The binder covers a surface made mostly of loops, with a little helix, on a pentapeptide repeat-containing protein from Actinomycetes. The sequence shown may be just one domain of that protein.

Target: MSGSYFSEASAIQADFHGTDLFMADLSDADLRGAQFAQANLTGSDLTNALLADEDGTNAANFRGAVADATTKWPTDFDPAQAGVEDVTDSASEMANSTDE

Starting antibody Fv: VH: EVQLVQSGAEVKKPGESLKISCKGSGYDFENFFIGWVRQMPGKGLEWMGIIYPYDSDTRYSPSFQGQVTISADKSISTAYLQWSSLKASDTAMYYCARASVFLKYTSFDIWGQGTMVTVSS VL: DIQMTQSPSTLSASVGDRVTITCRASQSINSYLAWYQQRPGKAPKLLIYKASTLRSGVPSRFSGSGSGTEFTLTISSLQPDDFATYYCQHYNYKTRRITFGQGTKVEIK

Structure prediction before any mutation:
């Protein structure tokens, strides 16, 4: 699934559990109810993706997904609160530790 | 229908313990925040804390940290607010409310009916 | 912590009046503000989120505006059901903390 093209796709309740979505184009996709647990979203593009209904129901599940600073999210989405692990800071912290 | 139903009114004495409940139905309970809000008689709304029932991650207002315990049992779609030793100043209406997660702008879109707690000698 | 200050604390108005309530934040909160209505003896009800987005089912006479530190709730033509107390609310996503304004009571003149 790395580099896959899903732009504008309907992927409602799709099972991406454990999927490698590195640099995938998910922009403008309908992802309501989609499951991203353990997925690799580093470098992927979720710009304008629909992640939940207006009231927050039918939300995509990002718990345990991995992303970095190059991952693009919809406006006002909070990936840390959604349980996404941002590995950019971990990589930076590890590099700083080894320089000691 | 999406609902939050709270336990009934309580009349207690100072020093007694209390645990009130908030049961959600009609939605995926564990995937929304539950917040607790106090309203003292004739006063405004005071946020007490918020819990994410999925993992029980809980954040308290500084004013209520150490004063109450917020918990949830997601297997029965229920959140709780608990005091180990009530004071007369705990007399108030207590609301639970749900909020969507994962947004930088969250708000309470569904509220329970409230639980009146009266603490008097 | 971010403080939310409403003005006025109380206002008196007649049916048909245009009502404006102000909420000021102690520092910029972008558009991360909600408005609630609480009728006497009832739970609060969400009217507006994200400063200006009207919740589905809320009458169009209600509107919200502003960004940064100054926000307004406007009722274009006050109705009998609108005599209530109104609260603004901010959610700080960085701390997961919620702050309410002190409330504005709209009373019959």
């Amino acid at each position: 699934m790395s580099g896959s093209y899903f732009s504008e796709a309907s992927a409602i309740q799709a099972d991406f559990h454990g999927t490698d979505l590195f640099m995938a184009d998910l922009s403008d996709a309908d992802l309501r109810g989609a499951q991203f647990a353990q997925a690799n979203l580093t470098g992927s593009d979720l710009t304008n993706a629909l992640l939940a209904d207006e009231d927050g129901t039918n939300a995509a599940n990002f718990r345990g997904a991995v992303a970095d600073a190059t991952t693009k999210w919809p406006t006002d989405f909070d990936p840390a609160q959604a349980g996404v692990e941002d590995v950019t800071d971990s990589a930076s912290e590890m590099a700083n530790s080894t320089d000691e | 229908e999406v609902q939050l139903v709270q336990s009934g009114a309580e009349v207690k004495k100072p020093g007694e313990s209390l645990k009130i409940s908030c049961k959600g139905s009609g939605y995926d309970f564990e995937n929304f925040f539950i917040g607790w809000v106090r309203q003292m008689p004739g006063k405004g709304l005071e946020w007490m804390g918020i819990i994410y029932p999925y993992d029980s991650d809980t954040r308290y207002s500084p004013s209520f940290q150490g004063q109450v315990t917020i918990s949830a049992d997601k297997s029965i779609s229920t959140a709780y607010l608990q005091w180990s030793s009530l004071k007369a100043s705990d007399t108030a209406m207590y609301y639970c409310a749900r909020a969507s997660v994962f947004l930088k702008y969250t708000s309470f879109d569904i509220w329970g009916q409230g639980t009146m707690v009266t603490v008097s000698s | 912590d971010i403080q939310m200050t409403q003005s006025p604390s109380t206002l008196s108005a007649s049916v048909g009046d245009r009502v404006t309530i102000t909420c000021r934040a102690s520092q910029s909160i972008n558009s991360y503000l909600a408005w609630y209505q609480q009728r006497p003896g009832k739970a609060p009800k969400l009217l507006i989120y994200k400063a200006s987005t009207l919740r589905s089912g809320v009458p169009s006479r209600f509107s919200g505006s502003g960004s940064g530190t100054e926000f307004t709730l406007t009722i274009s033509s006050l109705q009998p059901d609108d005599f209530a107390t109104y609260y603004c609310q901010h959610y700080n996503y960085k701390t997961r903390r919620i702050t309410f304004g002190q409330g504005t009571k709209v009373e019959i003149k």

Binder residues are marked VH or VL and numbered sequentially along each chain; unmarked residues are the target's. All structures and binding effects here are computed rather than measured.

## Trial 1: VH 106 and VL 92

Assume we change T to N at VH position 106 and N to D at VL position 92, neither steadily touching the target. Is binding predicted to drop?

Yes, it is. VH N106 only grazes Q81, and VH R98 loses its salt bridge to D55. Extra negative charge may suit this acidic surface poorly, but neither edit is isolated.

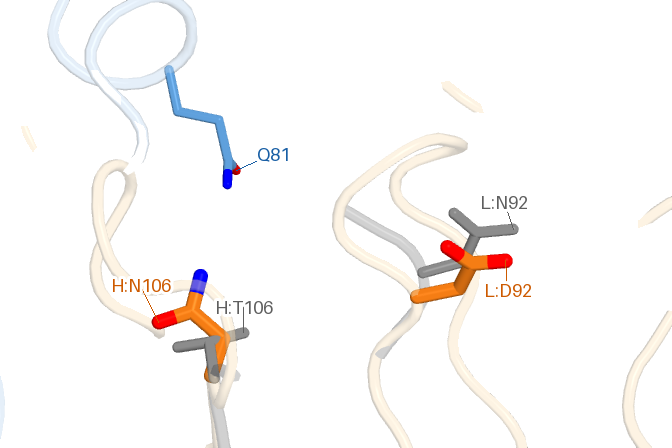
T to N at VH 106 and N to D at VL 92, with Q81; close-ups show old side chains gray, new ones orange and target residues blue. Only one of the repeated predictions is pictured each time, with dashes for its possible hydrogen bonds; some don't hold up in repeat predictions, and the text doesn't count them.

## Trial 2: VH 54 and 105

VH Y54 rests against R63, and VH Y105 against D76. What word describes the predicted effect of Y to V at position 54 with Y to N at position 105?

Decline, and a large one. No reliable binding pose emerges. Both edits remove broad aromatic surfaces, and either loss could be responsible.

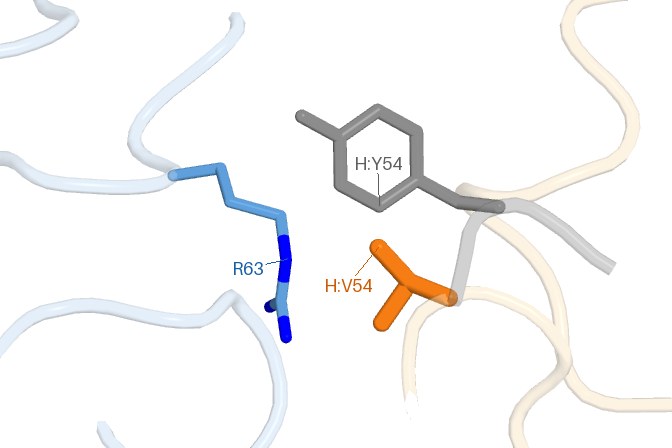
Y to V at VH 54, with R63.

## Trial 3: VH 103

VH L103, in CDR-H3, brushes D76, F77 and D78. Does L to F at position 103 improve predicted binding?

Yes, and this becomes the running best. The ring only skims A52, D53, E54, G56 and D76, but VH F102 gains packing with L51, and VH K104 with F77. The larger residue may help seat its neighbours.

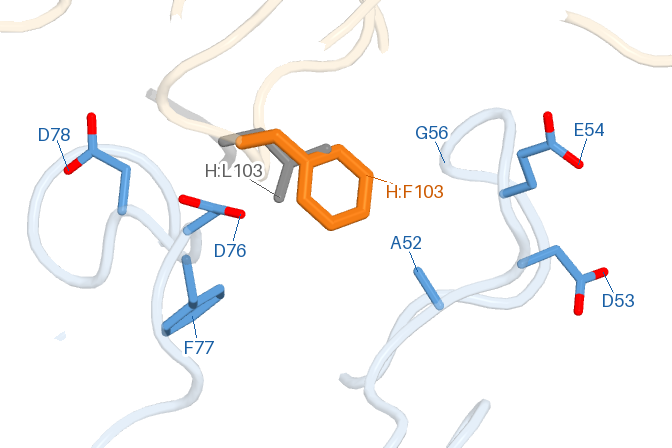
L to F at VH 103, with A52, D53, E54, G56 and D76 to D78.

## Trial 4: VH 106

VH T106 has no steady contact. What happens to predicted binding with T to N at position 106 alone?

Nothing much, so the edit is left behind. VH N106 again just grazes Q81. This casts suspicion on the VL edit in trial 1, although the background has since changed.

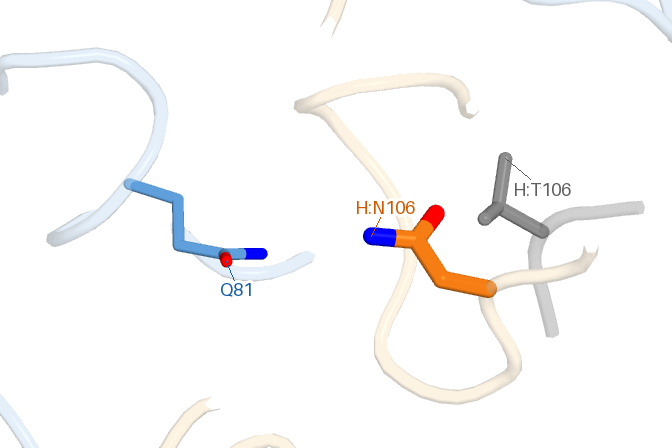
T to N at VH 106, with Q81.

## Trial 5: VH 104

VH K104 lies against D76 and F77, with a backbone hydrogen bond to D76. Suppose we introduce K to I at position 104: is binding predicted to fall?

Yes. The isoleucine keeps that bond and packs on D76 and D78. Despite new bonds elsewhere, the VH F102 backbone lets go of D78, and VL R96 of Q81. A flexible, positive side chain probably suits these aspartates better.

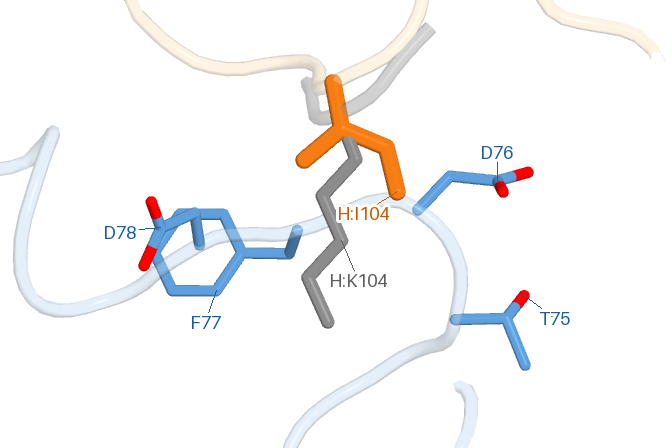
K to I at VH 104, with T75 to D78.

## Trial 6: VL 93

VL Y93 lightly touches D78. What is the predicted consequence of Y to K at position 93?

Decline. The lysine finds no steady partner, and VL R96 loses its bond to Q81, though other contacts form. The tyrosine may support the surrounding loop.

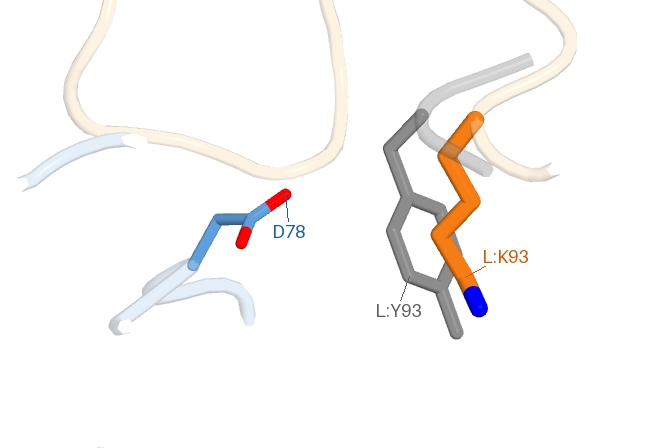
Y to K at VL 93, with D78.

## Trial 7: VH 54 and 101

VH Y54 packs against R63, while VH V101 brushes Q81. Do Y to N at position 54 and V to I at position 101 improve predicted binding?

No, they make it worse. The isoleucine only skims Q81 and A82, the asparagine hardly reaches R63, and VH N31 loses its hydrogen bond there. The tyrosine may steady R63, though this pair cannot establish that.

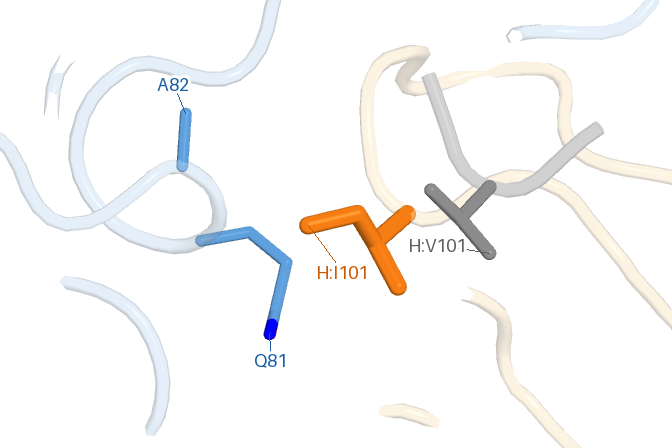
V to I at VH 101, with Q81 and A82.

## Trial 8: VH 101 and 103

VH V101 grazes Q81, and VH F103 skims the loop around E54, plus D76. What happens to predicted binding with V to P at position 101 and F to L at position 103?

It weakens. Both new residues touch only lightly, and VH Y52, R98 and F102 lose their holds on R63, D55 and L51, respectively. Undoing trial 3 plausibly contributes, and proline may constrain the loop.

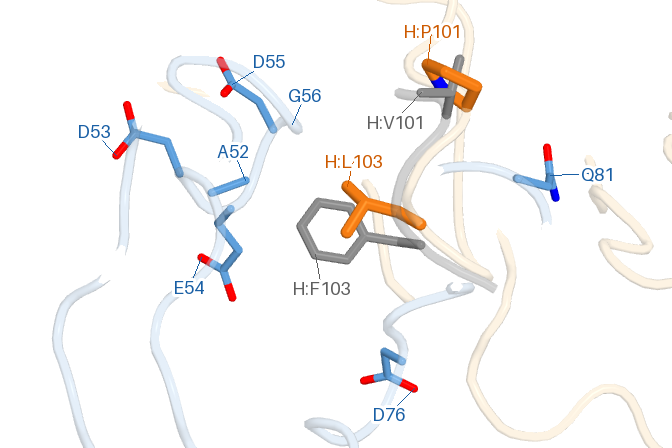
V to P at VH 101 and F to L at VH 103, with A52 to G56, D76 and Q81.

## Trial 9: VH 32

VH F32, in CDR-H1, lies against G56 and T57. If we introduce F to R at position 32, is binding predicted to drop?

Yes, sharply, and no dependable pose remains. Glycine leaves backbone exposed, which a flat ring probably covers better than a flexible, charged chain.

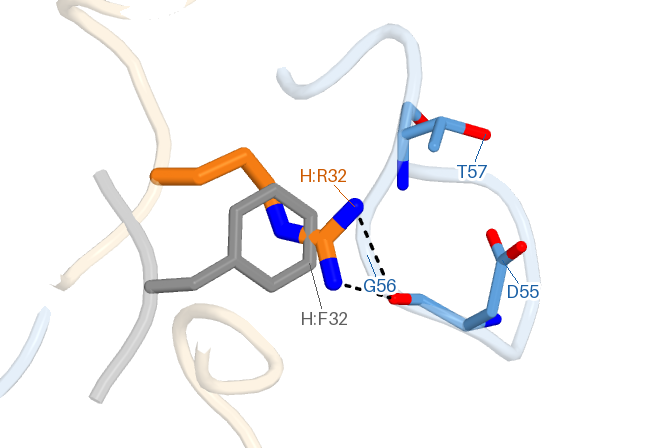
F to R at VH 32, with D55, G56 and T57.

## Trial 10: VL 96

VL R96 hydrogen-bonds to Q81. Which word sums up the predicted effect of R to S at position 96?

Decline, and a steep one. Serine scarcely reaches Q81, and a new bond to it from VL Y91 does not compensate. Arginine's length and charge may both matter.

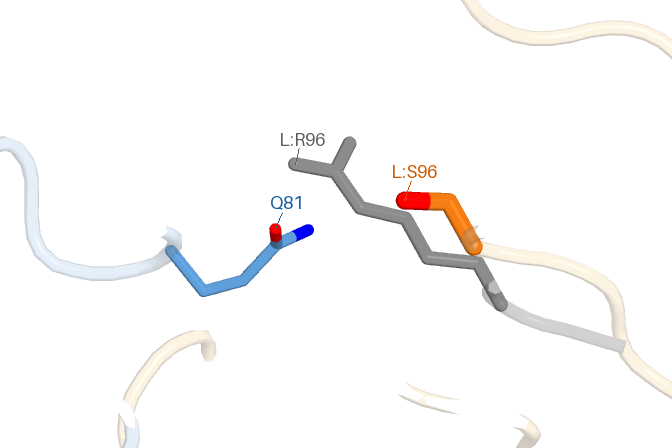
R to S at VL 96, with Q81.

## Trial 11: VH 102 and VL 96

VH F102 packs among L51, A52, A59, F77 and A82, and VL R96 bonds to Q81. Does F to L at VH position 102, with R to Y at VL position 96, improve predicted binding?

No, it worsens. The leucine keeps the backbone bond to D78 but packs only against F77. The tyrosine merely brushes Q81, and the VH R98 salt bridge disappears. Either edit could be responsible.

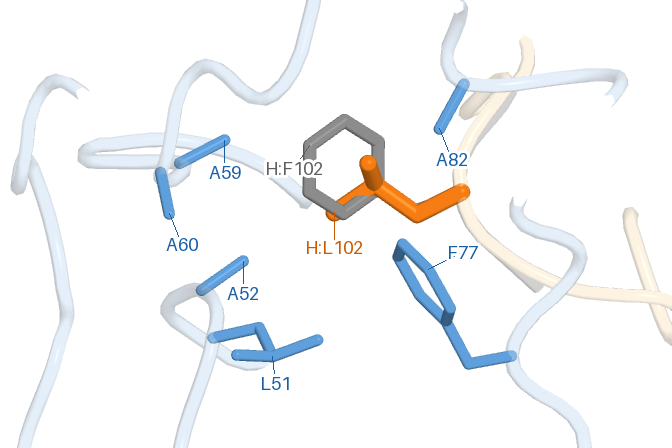
F to L at VH 102, with L51, A52, A59, A60, F77 and A82.

## Trial 12: VH 105 and VL 96

VH Y105 rests on D76, and VL R96 bonds to Q81. What happens to predicted binding with Y to R at VH position 105 and R to L at VL position 96?

It gets much weaker, with no trustworthy pose. Losing the VL arginine could suffice, given trial 10, so the VH edit cannot be judged separately.

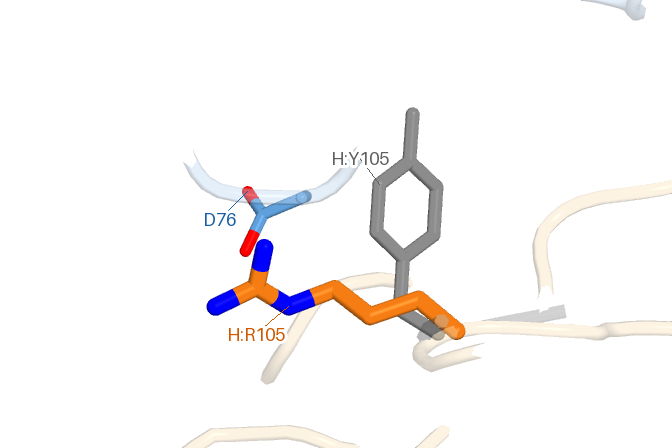
Y to R at VH 105, with D76, the variant laid onto the earlier design's pose.

## Trial 13: VH 109

VH D109 sits close to D55, which is also negative. Assume D to F at position 109: is binding predicted to drop?

No, it is predicted to rise, giving a new running best. The ring packs against E54 and D55, while VH R98 gains hydrogen bonds to T57 and the D55 backbone. Relieved repulsion and added packing probably outweigh contacts lost at VH F32 and K104.

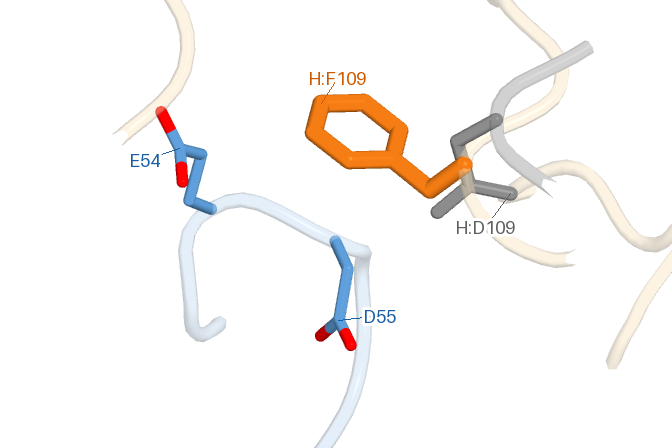
D to F at VH 109, with E54 and D55.

## Trial 14: VH 32 and 102

VH F32 now packs on G56, and VH F102 on L51, A59, F62, F77 and A82. What word describes the predicted effect of F to Y at position 32 with F to L at position 102?

Improvement, and both edits join the running best. The tyrosine packs against G56, T57 and A59 and hydrogen-bonds to the backbone of G56, N58 and A59. The leucine retains L51, A59 and F77, while VH F103 gains packing on L51. The added hydroxyl is an attractive explanation, but neither edit is tested alone.

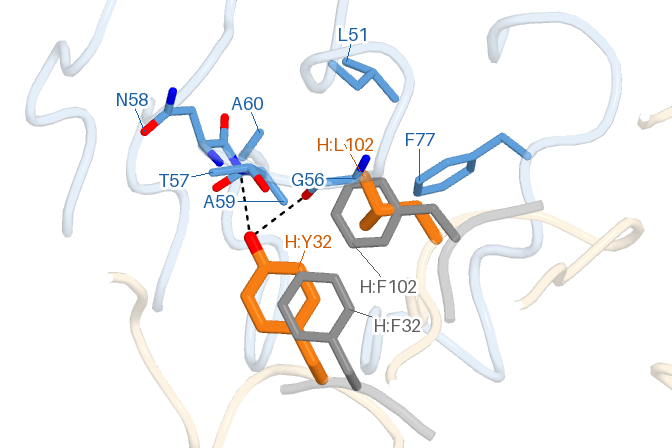
F to Y at VH 32 and F to L at VH 102, with L51, G56 to A60 and F77.

## Trial 15: VH 100

VH S100 lightly touches G56 and Q81. Does S to N at position 100 improve predicted binding?

No, it is roughly neutral, and the serine stays. Asparagine only brushes G56, so neither side chain seems to contribute much.

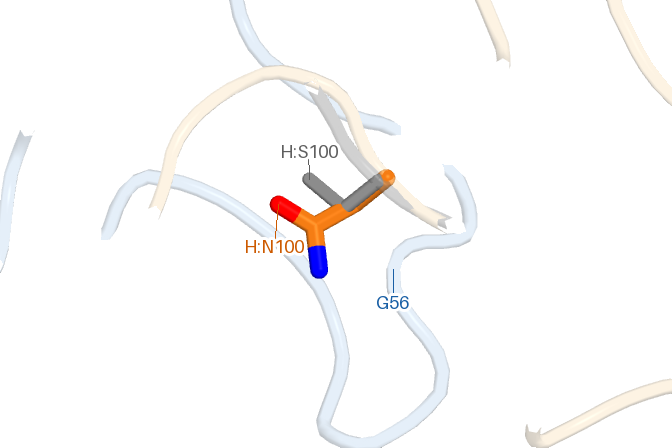
S to N at VH 100, with G56.

## Trial 16: VH 103

VH F103 now packs against L51 and F77, with a backbone bond to Q81. What happens to predicted binding with F to Y at position 103?

It stays about level, and the phenylalanine is kept. Tyrosine preserves the backbone bond and F77 contact while trading L51 for D76. Either ring seems to serve.

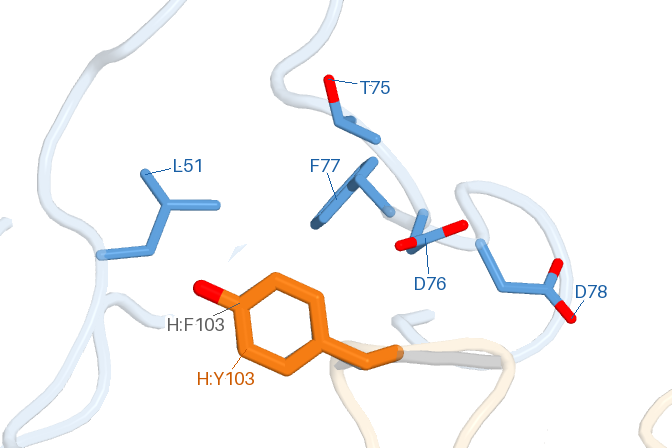
F to Y at VH 103, with L51 and T75 to D78.

## What the predictions favor

The overall best comes from trial 14 and is predicted to bind far better than the start, with a confidently modelled interface. It carries four VH edits: F to Y at 32, F to L at 102, L to F at 103 and D to F at 109.

Final design: VH: EVQLVQSGAEVKKPGESLKISCKGSGYDFENYFIGWVRQMPGKGLEWMGIIYPYDSDTRYSPSFQGQVTISADKSISTAYLQWSSLKASDTAMYYCARASVLFKYTSFFIWGQGTMVTVSS VL: DIQMTQSPSTLSASVGDRVTITCRASQSINSYLAWYQQRPGKAPKLLIYKASTLRSGVPSRFSGSGSGTEFTLTISSLQPDDFATYYCQHYNYKTRRITFGQGTKVEIK

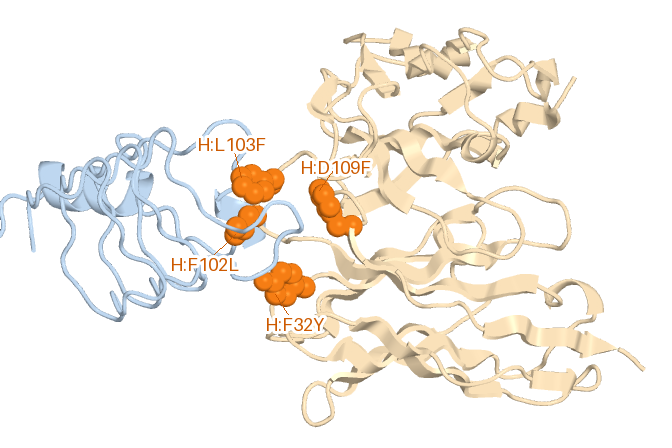
The whole final complex, with the target pale blue, the binder pale orange and the changed side chains as orange spheres.

The predictions favor hydrophobic side chains at VH 102 and 103 against L51 and F77, with a ring at 103, and CDR-H3 backbone bonds to D76, D78 and Q81. The stretch from E54 to A59 suits tyrosine at VH 32, phenylalanine at VH 109 and the salt bridge from VH R98.

They also favor keeping VH K104 and Y105 beside D76, and VH N31, Y52 and Y54 around R63, although the evidence at 54 and 105 comes only from paired edits. VL Y93 is worth retaining, as is VL R96, even though VL Y91 takes over the bond to Q81 in the final model.

Avoid negative charge beside D55, and avoid trading rings for positive charges merely because the target is acidic: that lowers predicted binding at both VH 32 and VL 93.